The target is a Kazal-like domain-containing protein from Verrucomicrobiales, possibly just one domain of it.

Target sequence: MCTREFRPVCGCDGRTYGNACEAAAAGVNVASQGACIVEKECRTKADCGDTDYCVFDNGCRGPGVCQARPRLCTRELNPVCGCDGRTYPNPCEAARAGVNVANRGACPQILVPRGAP

Starting nanobody, numbered sequentially along the chain: QVQLVESGGGVVQTGDSLMLSCTVSGHTFNISAPGWFRQTPRKQREFVAAIRWRGRSAIYGNSVKGRFTVSRDNAKNMVYLRMNSLKPEDTAVYFCAVLEGYFGILNSEDFYGYWGQGTQVTVSS

Backbone model:
């Protein structure tokens, strides 16, 4: 019965889930609405657990906070350019891939060619 | 739907301090960062400060670092901007705004989905 909405909640295990249904699917009661009060700080993905990624405060480089990657996303079409140079259908899909958003809209077509140093 | 109401603007003298407040109401569980922007008649909107709703870090625009402090009170759904050592250059309409979700760049207005109506701050020489 999970919605596809990205509406984060803080689980009783101290982790942030993408929505209340995702917390329930993990077997975790919701402690509060919204992300947990204090998230683990990070500079890179390596600072976060396997199911998390580093959500940067500013742009495509840390610092930031660790957040769980969403397991489900809506099919909303609201394209964004990921920090990996790929266009995602919406911000949730970038987050599911563990990728921060560089800008709204599709990635610019004048990016450096693949394989460039 | 998130709603934002600024207060605390006014006319002050150079060197004075002023604190702006922003009440954030509505469905707030999806907010990742409130922030402050300002607008003068002749310039693009300028980033002032932002702080994560559920984190510890704050960031500031270069022109206000060391003089302004952004803070929040999550229990009251309030965001504050304490402005010290005010200068005539700080004269602007100040907007409270929120970045929804986990997806944006805190100092880029493009990622802020909800905006207050603004409050005027005027700093006399």
């Amino acid at each position: 019965m999970c919605t596809r909405e990205f509406r984060p909640v803080c689980g009783c295990d101290g982790r942030t889930y993408g929505n209340a249904c995702e917390a329930a699917a993990a077997g975790v009661n919701v402690a509060s609405q919204g992300a947990c009060i204090v998230e683990k700080e990070c500079r890179t993905k390596a600072d976060c657990g396997d199911t998390d990624y580093c959500v940067f405060d500013n742009g495509c480089r840390g610092p930031g906070v660790c957040q769980a990657r969403p397991r489900l996303c809506t099919r909303e079409l609201n394209p964004v350019c990921g920090c990996d140079g790929r266009t995602y259908p919406n911000p949730c899909e970038a987050a599911r891939a563990g990728v921060n958003v560089a800008n709204r809209g599709a990635c610019p077509q004048i990016l450096v060619p693949r394989g460039a140093p | 739907q998130v709603q934002l109401v600024e207060s605390g603007g006014g006319v002050v003298q150079t060197g004075d301090s002023l604190m702006l407040s922003c009440t954030v109401s509505g469905h707030t569980f999806n907010i990742s960062a409130p922030g402050w922007f300002r607008q003068t008649p002749r310039k693009q909107r300028e980033f002032v400060a932002a702080i994560r709703w559920r984190g510890r870090s704050a960031i500031y625009g270069n022109s206000v670092k060391g003089r302004f402090t952004v803070s929040r009170d999550n229990a009251k759904n309030m965001v504050y901007l304490r402005m010290n050592s005010l200068k005539p250059e700080d004269t602007a309409v100040y907007f409270c705004a929120v970045l929804e979700g986990y997806f944006g760049i805190l100092n880029s207005e493009d990622f802020y989905g909800y905006w207050g109506q603004g409050t005027q701050v005027t700093v006399s020489s």

All structures and binding effects described here are computed predictions, not measurements.

The first candidate, S57R in the binder's CDR2, is predicted to be helpful. The starting design has no reliable binding pose. With Arg57 it has one, in which the new side chain forms salt bridges with target Glu41 and Asp57, lies against Pro63 and hydrogen-bonds to the backbone of Gly64. A long, positive side chain can bridge two carboxylates as serine cannot, which probably anchors the loop. This becomes the best design so far.

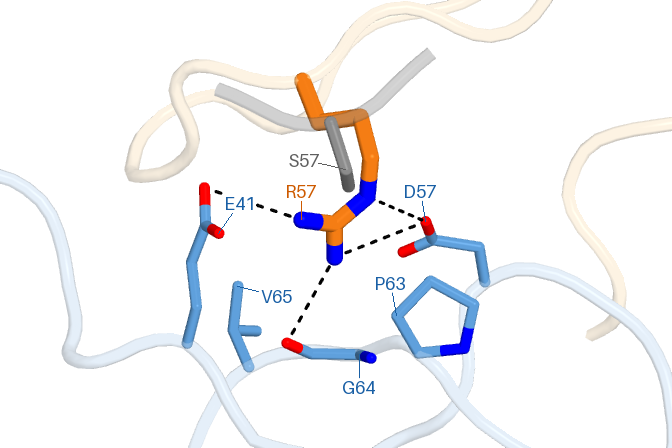
S57R near target Glu41, Asp57, Pro63 and Gly64, with the old side chain gray, the new one orange and target residues blue. Only one of the repeated predictions is pictured each time, with dashes for its possible hydrogen bonds; the discussion ignores those that don't recur across predictions.

W53Q+I59V+F103K scores below that design and leaves the pose uncertain. Binder Trp53 has no consistent contact to lose, but Ile59 rests on target Asp57, and Phe103 in CDR3 lies against target Val55, Gln67 and Ala95. A charged lysine may suit that largely nonpolar patch poorly, though the three swaps cannot be separated.

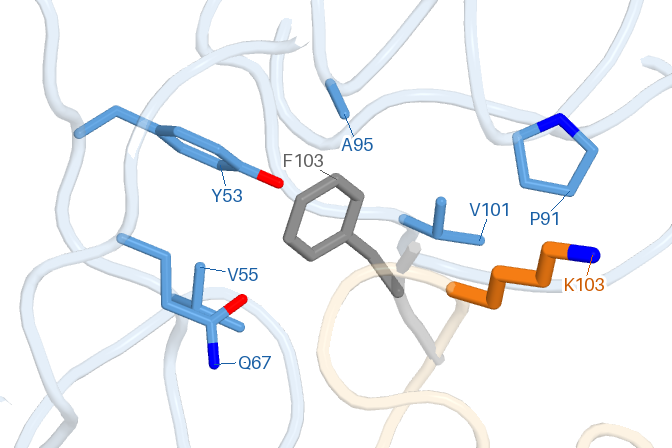
F103K near target Val55, Gln67 and Ala95.

I105V+L106F+D110T, all in CDR3, is predicted to be harmful. Binder Ile105 sits against target Asn58, whereas the shorter valine only grazes Asp57, Gly59, Val101 and Ala102. Binder Phe106 and Thr110 preserve the backbone hydrogen bonds to target Asp57 and Arg104, respectively. The pose moves and gains contacts elsewhere, including a backbone bond from binder Gly104 to target Asn58. Looser packing at 105 may outweigh these gains.

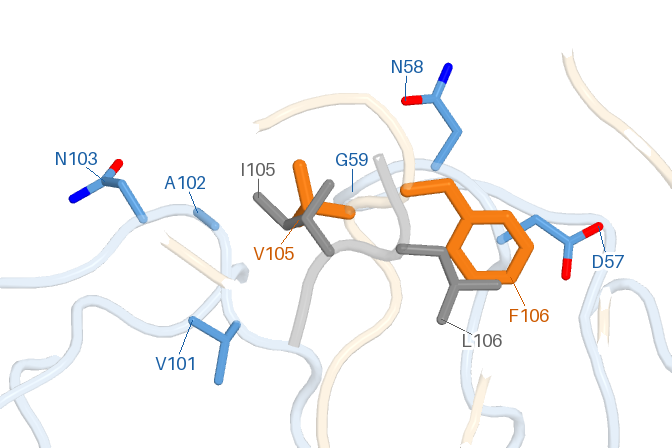
I105V+L106F near target Asp57, Asn58, Gly59 and Val101.

R52H+W53Q+R54H also scores below the best design so far, with no dependable pose. Binder Arg52 makes a salt bridge with target Asp57, hydrogen-bonds to the Phe56 backbone and touches Val65. Binder Arg54 meets target Glu39 through packing, a salt bridge and a backbone bond. Histidine is shorter and mostly neutral, so lost charge pairing is a plausible cause.

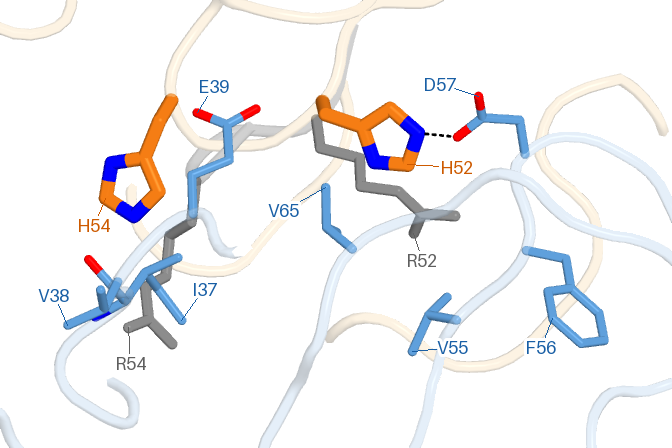
R52H+R54H near target Glu39, Phe56, Asp57 and Val65.

On its own, R54L is predicted to be harmful. Leucine still lies against target Glu39, but the salt bridge and backbone bond are gone. The binder repositions, losing Ile59's contact and Leu106's backbone bond with target Asp57. Arginine's polar interactions here appear to help hold both loops in place.

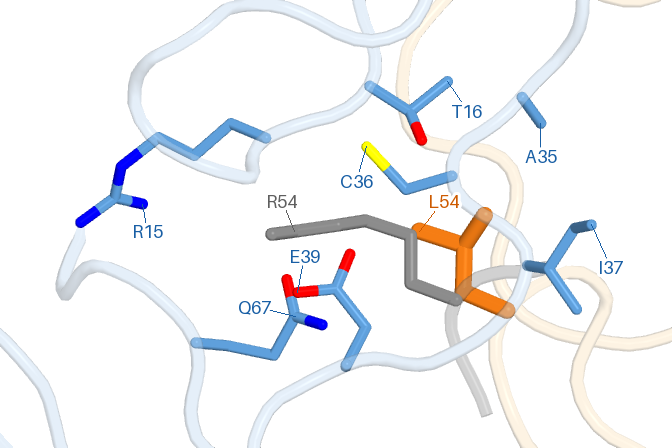
R54L near target Ile37 and Glu39.

R52V+Y102D+F111Y scores far below the best design so far, and its placement is unresolved. Valine cannot reproduce binder Arg52's salt bridge with target Asp57. Binder Tyr102, which only brushes target Pro70, gives way to a charge beside a nonpolar surface. Binder Phe111, seated on target Val101, Asn103 and Arg104, gains a hydroxyl. Any of these could contribute.

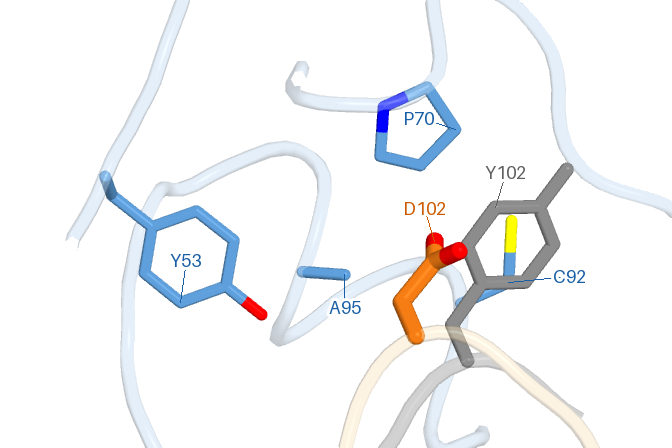
Y102D, laid onto the earlier design's pose, near target Pro70, Cys92 and Ala95.

The single swap G55F is predicted to be harmful. Binder Gly55 hardly reaches target Val38, while phenylalanine packs against Glu39 and Val65. The pose changes, however: binder Asn107 gains a hydrogen bond to target Asn58, and Leu106 loses its backbone bond to target Asp57. The large ring may win its contacts at the expense of the fit elsewhere.

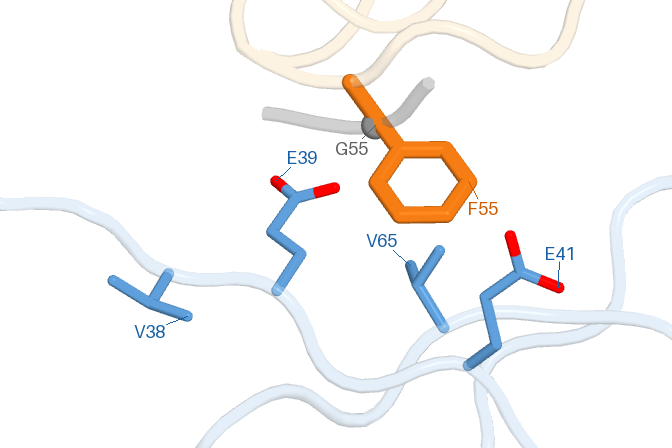
G55F near target Val38, Glu39 and Val65.

W53Y scores below the best design so far and cannot be placed with confidence. Binder Trp53 has no persistent contact with the target, so the contacts do not explain this. Tryptophan may support the shape of CDR2.

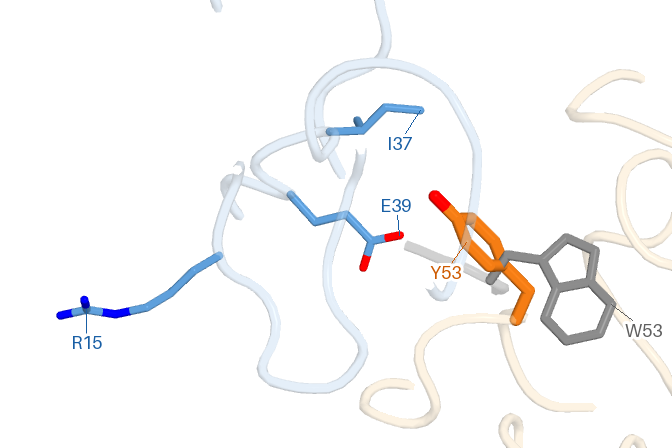
W53Y near target Arg15, Ile37 and Glu39.

W53V+R57M is predicted to be very harmful, and no clear pose emerges. Methionine keeps much of binder Arg57's length but cannot form its salt bridges with target Glu41 and Asp57. That probably matters, although replacing Trp53 may share the blame.

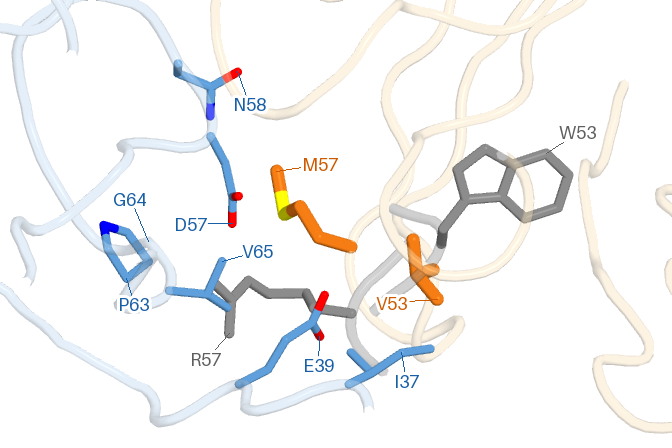
W53V+R57M near target Glu39, Asp57, Pro63 and Gly64.

F29N+G104A+F111Y scores below the best design so far, again without a settled pose. Binder Phe29, in CDR1, makes no lasting target contact. Binder Gly104 skims target Phe56 and Asp57, where a methyl group could crowd the interface or restrict the loop. Tyrosine alters the binder ring resting on target Val101, Asn103 and Arg104. No one swap can be singled out.

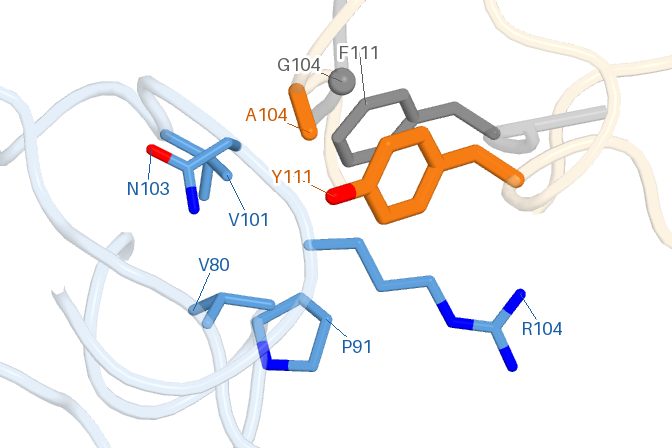
G104A+F111Y near target Val101, Asn103 and Arg104.

R56K is predicted to be harmless, scoring about level. Binder Arg56 lies against target Val38, while lysine finds no regular partner and the pose adjusts. That contact seems dispensable, but with nothing gained, Arg56 stays.

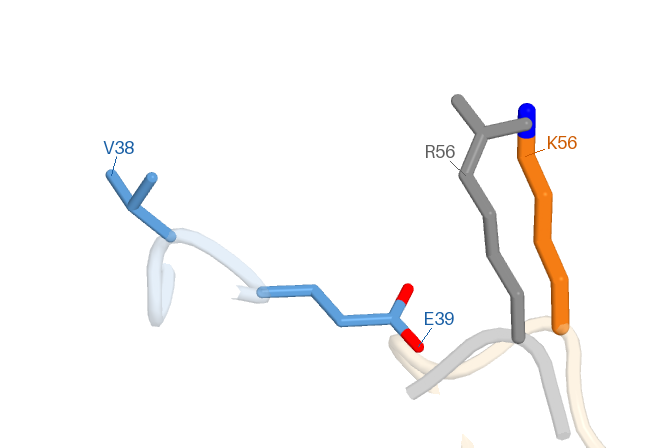
R56K near target Val38 and Glu39.

G55I+G104I+D110L scores far below the best design so far and yields no trustworthy pose. Both binder glycines make only glancing contacts, at target Val38 and at Phe56 and Asp57, respectively. Isoleucine adds bulk and limits backbone freedom at each. Binder Asp110 bonds to target Arg104 through its backbone, which leucine could in principle still do. Strained loops are one possible explanation.

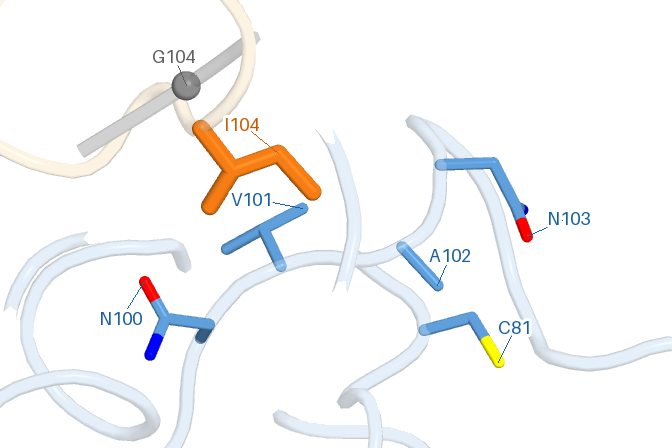
G104I, laid onto the earlier design's pose, near target Asn100, Val101 and Ala102.

F29V+F103Y is predicted to be helpful. Binder position 29 has no stable target contact with either residue. At binder position 103, the ring leaves target Val55 and Gln67, keeps Ala95 and gains Pro70, Pro91 and Cys92. As the pose moves, binder Arg52 loses its bond to the target Phe56 backbone. Prolines offer good surfaces for aromatic packing, so tyrosine is the likelier contributor, though it is not tested alone. Both swaps enter the best design so far.

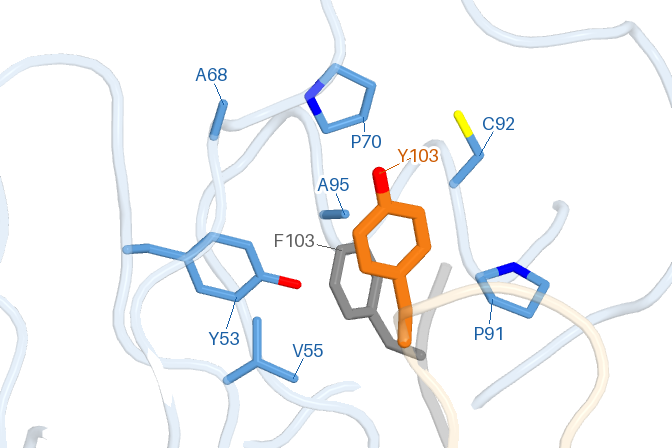
F103Y near target Pro70, Pro91, Cys92 and Ala95.

R57S+F111W scores far below this new best, leaving the pose in doubt. Restoring serine removes binder Arg57's salt bridges with target Glu41 and Asp57, undoing the swap that first gave a defined pose. Tryptophan may also be too large where binder Phe111 meets target Val101 and Arg104, but its effect is not isolated.

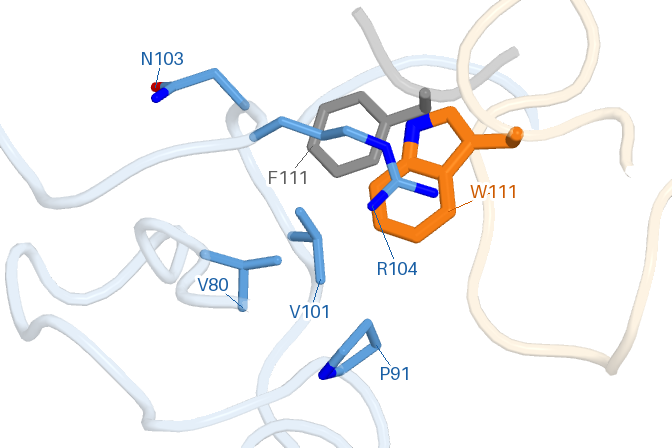
F111W near target Val101, Asn103 and Arg104.

G55V+Y102F+F111L is predicted to be helpful, and all three swaps are kept. Binder Val55 packs against target Ile37 and Glu39, where glycine only grazes Glu39. Binder Phe102 settles on target Pro70, Pro91, Cys92 and Ala95, whereas Tyr102 merely brushes target Val55. Binder Leu111 rests on target Val101 and Asn103 and adds a backbone hydrogen bond to Arg104.

The interface rearranges around them. Binder Tyr103 leaves target Pro70 and now hydrogen-bonds to Asn78 and Arg104. Binder Arg52 gains bonds to the backbone of target Val55 and Phe56, Arg54 trades its backbone bond with target Glu39 for a bond to the Gln33 backbone, and Arg57 leaves target Pro63. Seating both CDR3 rings may explain the gain, but the credit belongs to the combination.

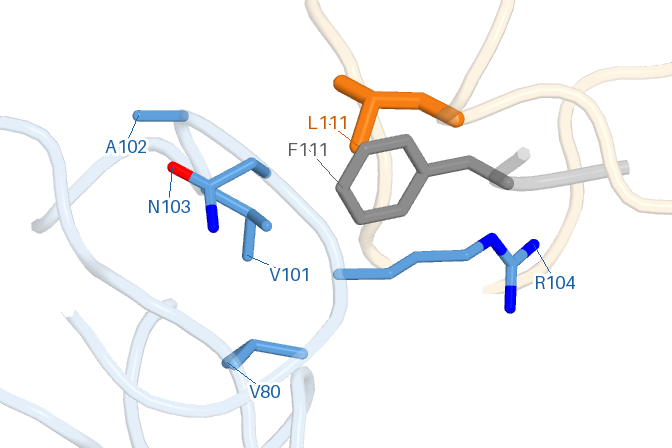
F111L near target Val101, Asn103 and Arg104.

The best design overall carries F29V+G55V+S57R+Y102F+F103Y+F111L. It scores far above the start and has a confidently predicted interface.

Final sequence: QVQLVESGGGVVQTGDSLMLSCTVSGHTVNISAPGWFRQTPRKQREFVAAIRWRVRRAIYGNSVKGRFTVSRDNAKNMVYLRMNSLKPEDTAVYFCAVLEGFYGILNSEDLYGYWGQGTQVTVSS

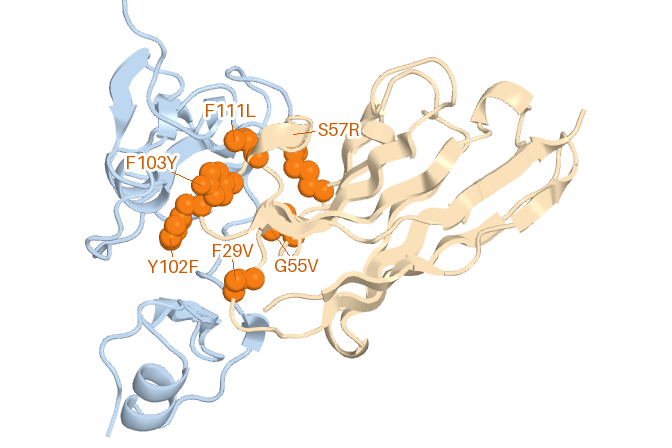
The final complex, with the target pale blue, the binder pale orange and side chains that differ from the start as orange spheres.

The predictions favor a positively charged CDR2. Binder Arg57, pairing with target Glu41 and Asp57, has the clearest support, and Arg52 adds another salt bridge to Asp57. Arg54 is preferred to leucine, although it ends up against target Gln33 and Ile37 rather than paired with Glu39. Trp53 is worth keeping despite its lack of steady contacts, while position 56 tolerates lysine. At 55, a compact valine fits against target Ile37 and Glu39, whereas phenylalanine is disfavored.

In CDR3, the predictions favor aromatic rings at 102 and 103: phenylalanine for the nonpolar patch around target Pro70 and Pro91, and tyrosine to pack on Val80 and Val101 while bonding to Asn78 and Arg104. Binder Ile105, Leu106 and Asn107 hold the target stretch from Asp57 to Cys60. Around target Arg104, binder Glu100 supplies a salt bridge, and Asp110 and a moderately sized Leu111 supply backbone bonds. The changes to avoid are losing the charge at 52, 54 or 57 and, on the weaker evidence of combined swaps, placing a charge at 102 or 103, replacing Gly104, shortening Ile105 or enlarging the ring at 111.